The target was a DUF86 domain-containing protein from Planctomycetales.

Target sequence: MTKDFDAHKLTWAVLLGRWVQFARSALALPDDAMGRALRASVPDIIGLQAVTMALGEAELLEPDERALGLDRARVLIQRHTRNLHTLFKDEGLPAKLTELIDDANDAVQQVEAMFDE

Starting minibinder sequence: QEDERVDELLDFLKDLIKEYLNDDEAEEAIEEVEEAQESGDYEKIFDLVEKAFNSLKEKSPEVIKLFLKFLAQ

The predicted pose of the binder on its target:
Amino acid sequence: MTKDFDAHKLTWAVLLGRWVQFARSALALPDDAMGRALRASVPDIIGLQAVTMALGEAELLEPDERALGLDRARVLIQRHTRNLHTLFKDEGLPAKLTELIDDANDAVQQVEAMFDE
Amino acid sequence: QEDERVDELLDFLKDLIKEYLNDDEAEEAIEEVEEAQESGDYEKIFDLVEKAFNSLKEKSPEVIKLFLKFLAQ
């Protein structure tokens, strides 16, 4: 249990780093339609950062608070995922972004399974 | 629009800073937040949210619950 929880904290740290790196890359994009659209998602990624950091302290949270955080993380991931699919609807979502989305959903599922106890 | 959501988060952080940090720490931290709000520099905002969260958490674990309740609204 404690060892598995520590592994989930590492997964959250990696996820947070990837989301922050994505947001920083989006901020560096040219000021064209794609760049503006990707930069518009940055506030949601800042929100996801905050939720992810709070969930990393899951031991301090009550079960309903953990569920609240997980629900919010899902909403933010889903909103970002829809935005990415819209942006890449003609060419398909790049593999790097698909991997980011899959990793985020996997991390949420792993943390949720841990909290179901 | 998007800036308003970030500004609301940063305003919330300033409220927590005022409540949980001592006067000297709070004054310094609030100045950093206000500089980030004025510049609109999202890279600074990412760093500042992490720094503020860690400082506030160290003062009171209750902050984590307040953070989640705010974000869930």

All structures and outcomes described here were predicted by computation, and none was measured experimentally.

## Candidate 1: E50K

The binder change E50K was expected to make little difference and was not kept. Glutamate and lysine both rested against target M53, which suggests that this contact used the hydrocarbon part of the side chain, whatever the charge at its tip.

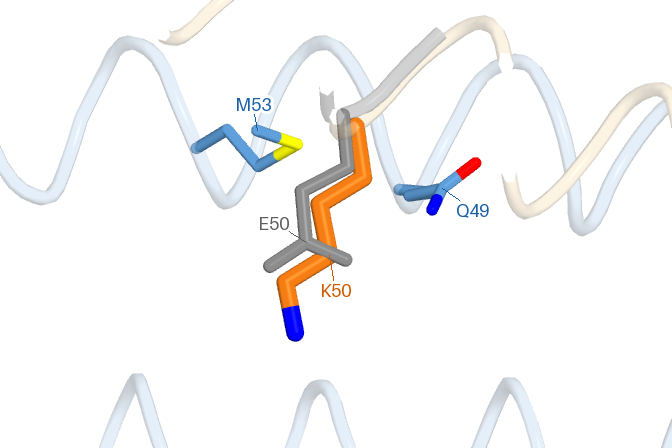
E50K beside target Q49 and M53, with the old side chain gray, the new one orange and target residues blue. The close-ups each come from a single predicted structure, whose polar contacts are dashed; the text follows the consensus of the predictions, so the two can differ.

## Candidate 2: D47N and K65F

Together, D47N and K65F were expected to hurt badly. Binder D47 and K65 had formed salt bridges with target R24 and E65, respectively, and the candidate could not be placed reliably on the target. Neither neutral replacement can form such a bridge, a plausible cause, although the two losses could not be separated.

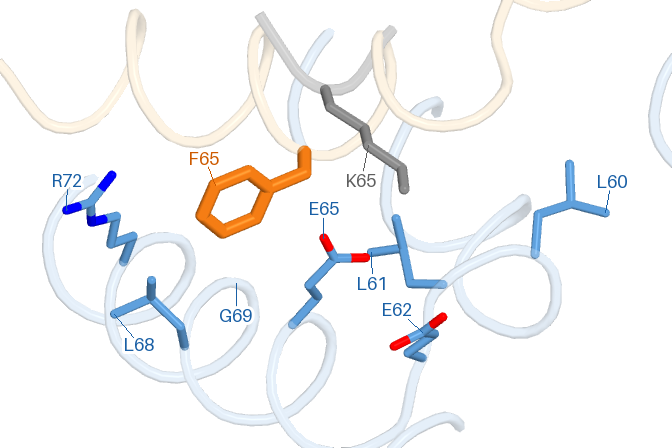
K65F among target L60, L61, E62 and E65.

## Candidate 3: F46N and A72M

The pairing of F46N with A72M was expected to hurt severely. Binder F46 had nestled among target V20, A23, V42, I45, I46 and Q49, while binder A72 met target L68. No dependable binding arrangement emerged. Polar asparagine probably suited the largely hydrophobic patch poorly, but the larger methionine may also have interfered.

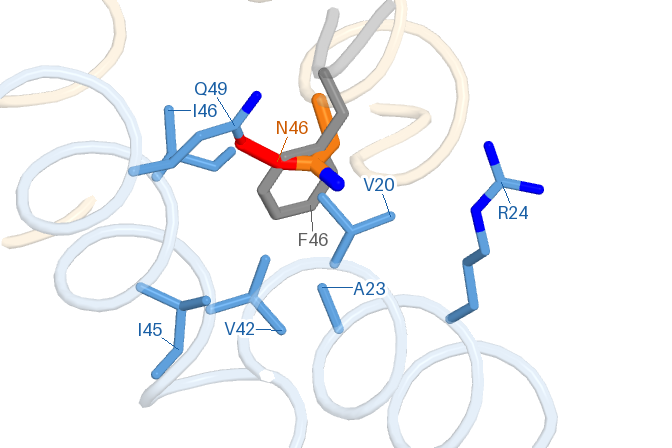
F46N near target V20, A23, V42, I45, I46 and Q49.

## Candidate 4: K65Y and L71I

K65Y and L71I were jointly expected to do considerable harm. Binder K65 had paired with target E65, and binder L71 had lain against target A50 and V51, with a backbone hydrogen bond to target R72. The new complex was too uncertain to interpret. As in candidate 2, an aromatic ring replaced the lysine, making the lost charge a suspect, though neither candidate isolated it.

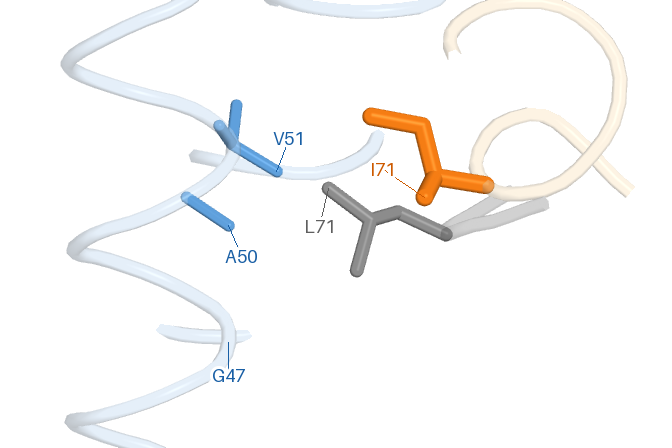
L71I overlaid on the earlier design's pose, beside target G47, A50 and V51.

## Candidate 5: E43Q

E43Q was expected neither to help nor to hurt, so the starting sequence remained the best design so far. Binder E43 had leaned on target R24. Glutamine kept that contact, added a hydrogen bond to it and reached target L27, yet these additions brought no predicted advantage.

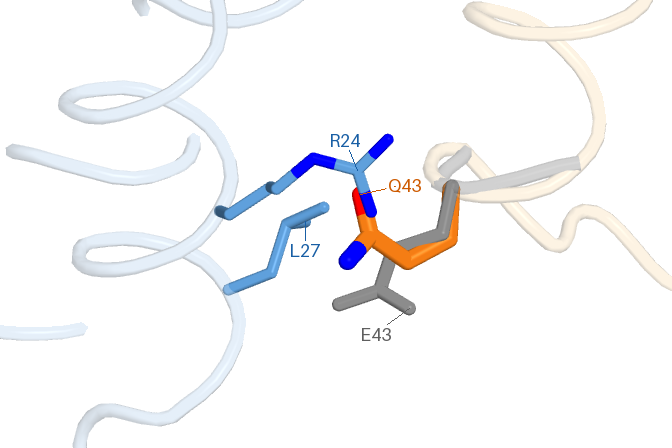
E43Q next to target R24 and L27.

## Candidate 6: I64R

On its own, I64R was expected to hurt greatly. Binder I64 had fitted against target A54 and E57, whereas the arginine variant had no trustworthy placement. Despite the nearby glutamate, a long, charged side chain apparently could not replace compact hydrophobic packing.

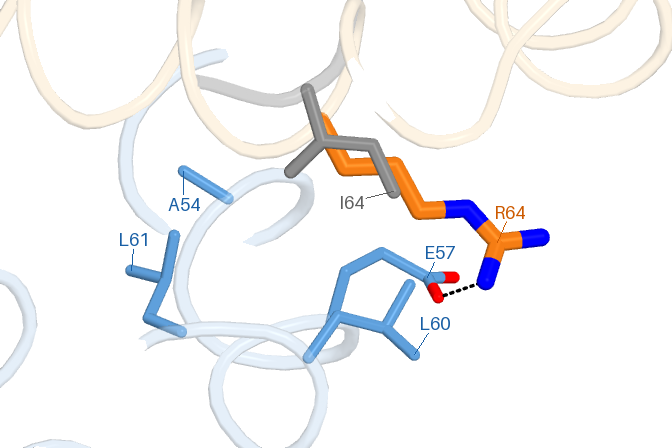
I64R facing target A54, E57, L60 and L61.

## Candidate 7: K69R and L71T

The combination of K69R and L71T was expected to help, and both were carried forward. Binder K69 had only grazed target E65, but arginine packed against it and formed a salt bridge. Binder T71 preserved the leucine's contacts with target A50, V51 and R72. Meanwhile, binder K65 gained a salt bridge to target E62 and a hydrogen bond to the backbone of target L60. Better pairing with this acidic stretch may explain the gain, but neither change was tested alone.

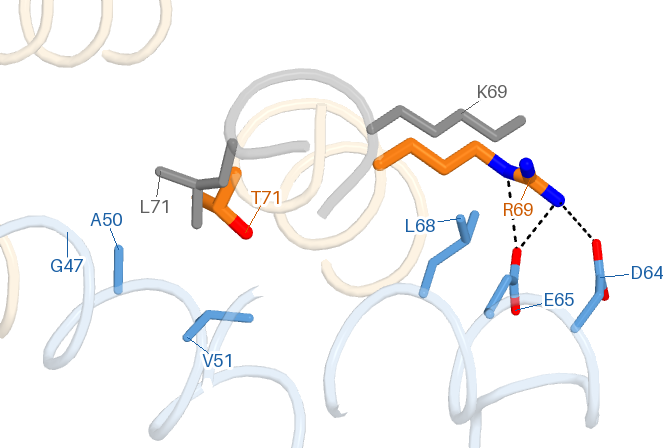
L71T and K69R with target A50, V51, D64 and E65.

## Candidate 8: F46I

F46I was expected to help and entered the best design so far. Isoleucine retained packing against target V20 and I46 and the backbone hydrogen bond to target Q49, but gave up the ring's other contacts. Elsewhere, binder E43, I45 and K65 lost interactions with target R24, I46 and L60, respectively. These losses did not explain the improvement; perhaps the smaller hydrophobic residue fitted more comfortably.

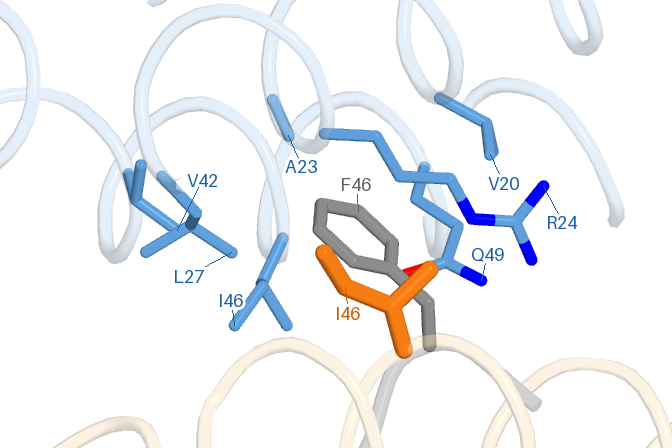
F46I among target V20, A23, V42, I46 and Q49.

## Candidate 9: V49Y and K57R

Introducing V49Y with K57R was expected to hurt substantially. At binder position 49, tyrosine contacted target A50 and M53 instead of Q49, while binder R57 kept the salt bridge to target E57 but lost the packing. Binder E50 parted from target M53, possibly displaced by the bulky ring. A salt bridge gained between binder R5 and target D44 evidently did not compensate.

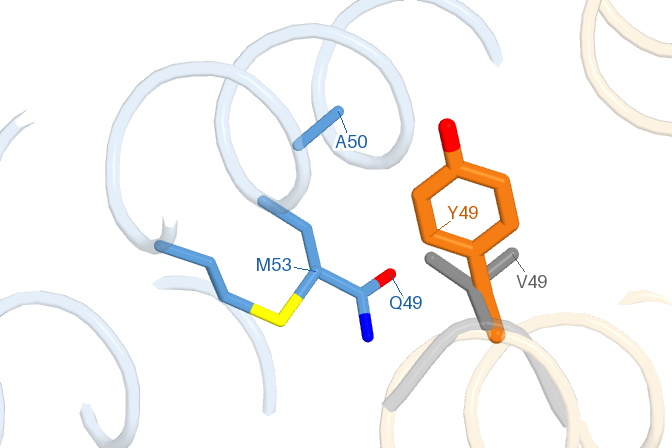
V49Y beside target Q49, A50 and M53.

## Candidate 10: I64K and R69E

Serious harm was expected from I64K combined with R69E. Binder I64 had contacted target A54 and E57, and binder R69 had formed salt bridges with target D64 and E65. No reliable complex was obtained. Lysine echoed the earlier introduction of charge at binder position 64, and glutamate probably repelled the acidic partners of position 69, so either could have been responsible.

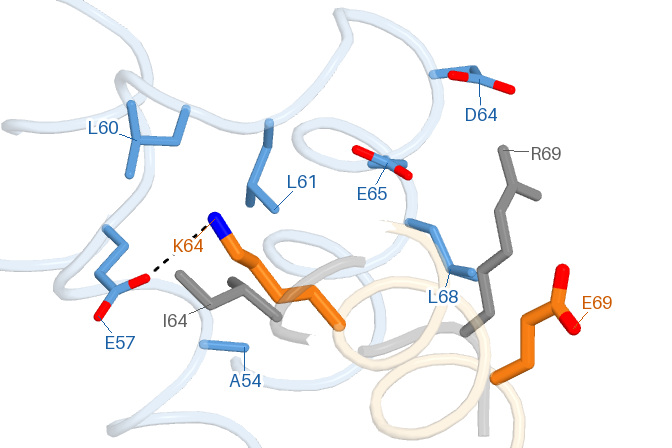
I64K and R69E with target A54, E57, D64 and E65.

## Candidate 11: L68F

L68F was expected to hurt. Binder L68 had sat among target A54, L61, E65 and G69, and phenylalanine kept these neighbours while also reaching target L55. The contacts alone did not account for the decline, although the rigid ring may have been too large for the site.

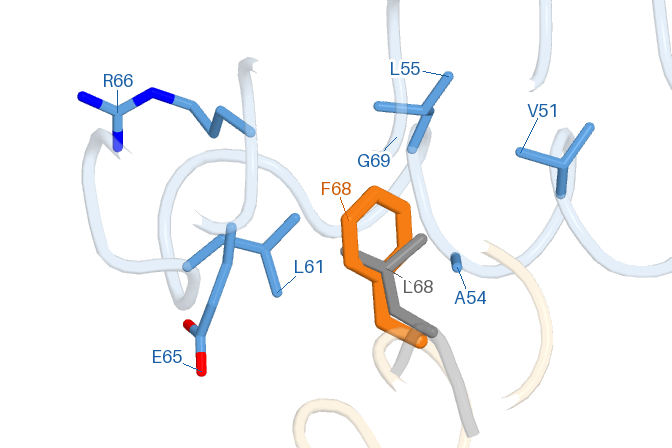
L68F surrounded by target A54, L55, L61, E65 and G69.

## Candidate 12: D3E and F67E

Made together, D3E and F67E were expected to hurt markedly. Binder D3 had only brushed target P43, whereas binder F67 had covered target A50 and M53. The candidate's position on the target was unresolved. Putting a carboxylate against those nonpolar residues seemed a likelier cause than the conservative peripheral change, but this remained an inference.

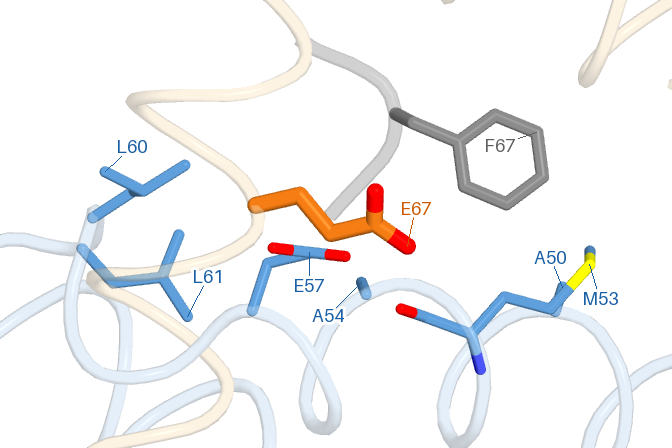
F67E superimposed on the earlier design's pose, near target A50, M53 and A54.

## Candidate 13: D47Q and K57I

D47Q with K57I was expected to do great harm. The salt bridges from binder D47 to target R24 and from binder K57 to target E57 both gave way to marginal contact, and binder E50 left target M53. Binder E43 picked up a bridge to target R24 and binder I64 reached target L60, apparently without making up for the original charge pairs.

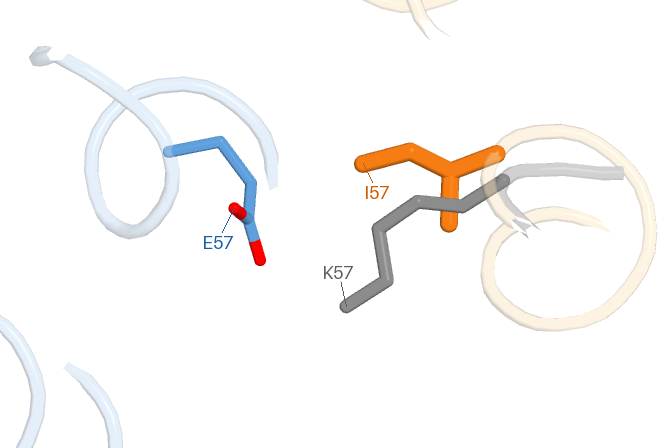
K57I opposite target E57.

## Candidate 14: I45M and V49A

The changes I45M and V49A were expected to hurt heavily, leaving candidate 8 as the best design so far. Binder I45 had scarcely reached target I46, and methionine found no consistent partner. Binder V49 had packed against target Q49, but alanine merely skimmed that residue and target M53. Binder T71 also lost contact with target A50. Looser packing was a plausible explanation, with each change's share unknown.

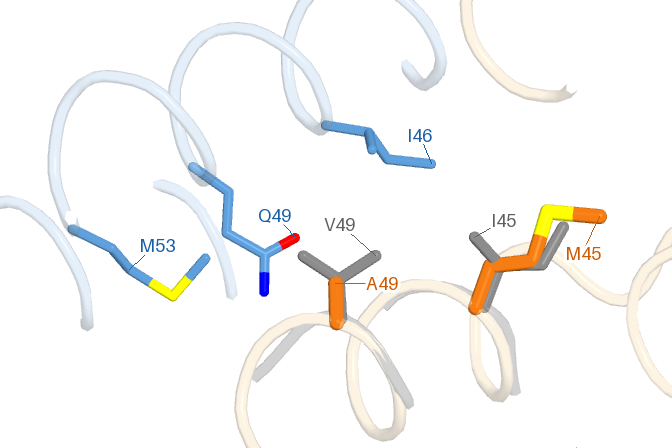
V49A and I45M near target I46, Q49 and M53.

## Candidate 15: I64V

I64V was expected to help and was retained. Isoleucine had contacted target A54 and E57, while valine met target E57, L60 and L61. Binder F53 gained contact with target E57 and binder K65 a salt bridge to target E65, although binder L68 lost target G69. Removing one carbon while staying hydrophobic may have let the helices settle together better.

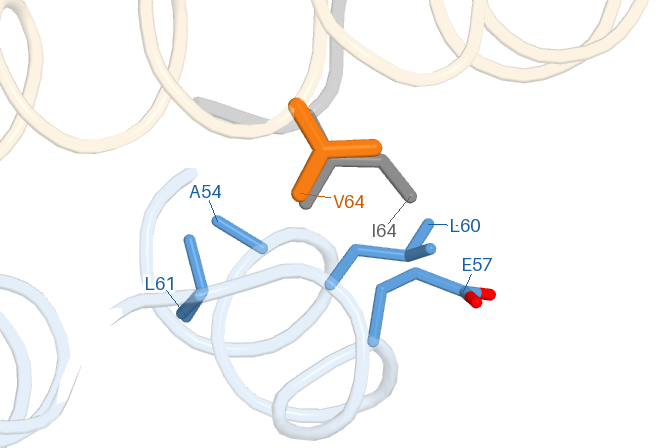
I64V among target A54, E57, L60 and L61.

## Candidate 16: L68V and T71L

As a pair, L68V and T71L were expected to help, and both were kept. Binder V68 still touched target L61 and E65 but exchanged target A54 for target L68. The restored binder L71 lay against target A50 and V51 and regained the backbone hydrogen bond to target R72, which threonine had by then lost. Binder V64 reached target A54 and binder K65 again bonded to the backbone of target L60, while binder F67 drew back from target A50 and M53. The binder's fourth helix seemed to have reseated, an effect attributable only to the pair.

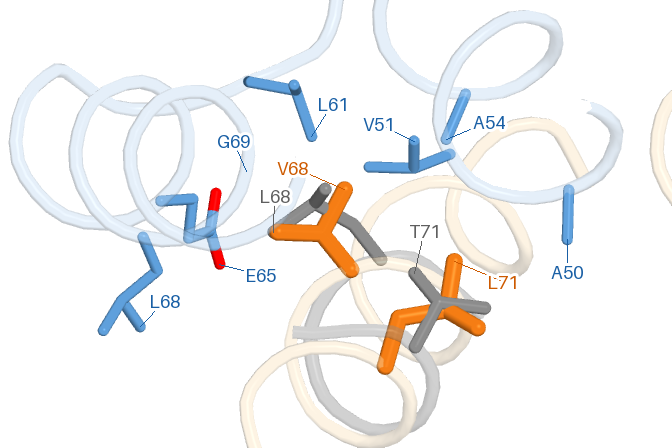
L68V and T71L with target A50, V51, L61, E65 and L68.

## Candidate 17: F53E and F67Y

F53E alongside F67Y was expected to hurt sharply, and neither was adopted. Binder F53 had spanned target M53, A54 and E57, of which glutamate kept only M53. Binder Y67 gained packing against target A50 and M53, but binder E50 lost target M53 and binder V64 lost target L61. Exchanging a broad hydrophobic face for a charge probably contributed, though the tyrosine could not be excluded.

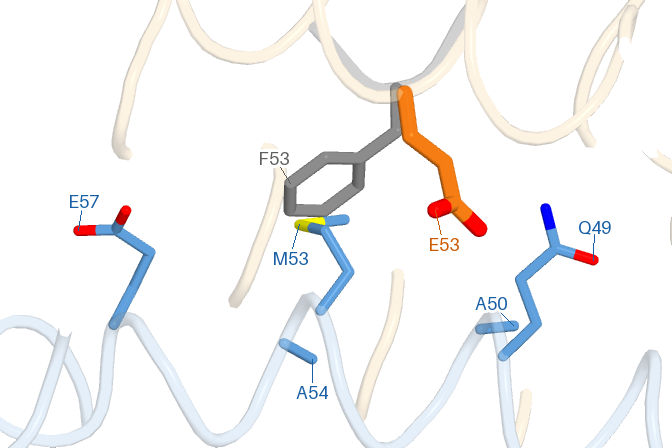
F53E beside target M53, A54 and E57.

## The final design

Candidate 16 was the best overall. Its net changes, F46I, I64V, L68V and K69R, were together expected to help greatly relative to the start, with binder position 71 back at its original leucine.

Final sequence: QEDERVDELLDFLKDLIKEYLNDDEAEEAIEEVEEAQESGDYEKIIDLVEKAFNSLKEKSPEVVKLFVRFLAQ

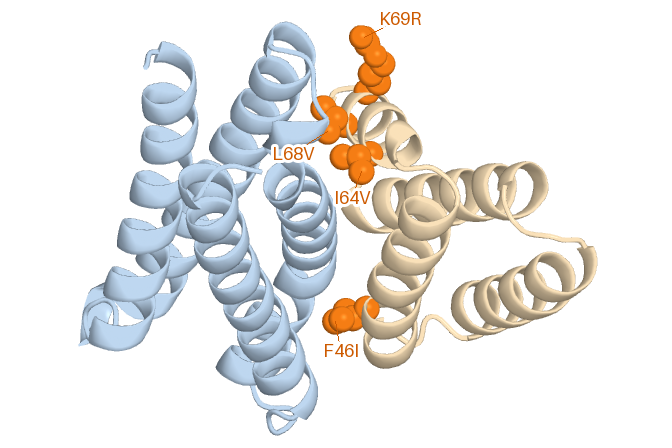
The final complex, with the target pale blue, the binder pale orange and side chains differing from the start as orange spheres.

## What the predictions favored

The modelled interface rested mainly on the binder's third and fourth helices. It favored compact hydrophobic residues: binder I46 against target V20 and I46, and binder V64 and V68 around target L61. Binder Y42, V49, F53 and L71 supplied further packing, with the F53 ring across target M53, A54 and E57.

Around this core, the predictions favored complementary charges: binder D47 for target R24, binder K57 for target E57, and binder K65 and R69 for the acidic stretch of target E62, D64 and E65. Binder positions 43 and 50 each tolerated the one substitution tried.

The clearest things to avoid in the binder were a long, positively charged residue at 64 and an aromatic ring at 68. Paired changes argued, less directly, against removing the salt bridges, placing polar or acidic residues at 46, 53 or 67, and making 49 much larger or smaller. Overall, the predictions favored well-fitted nonpolar side chains bordered by matching charges, and additional contacts alone did not ensure a gain.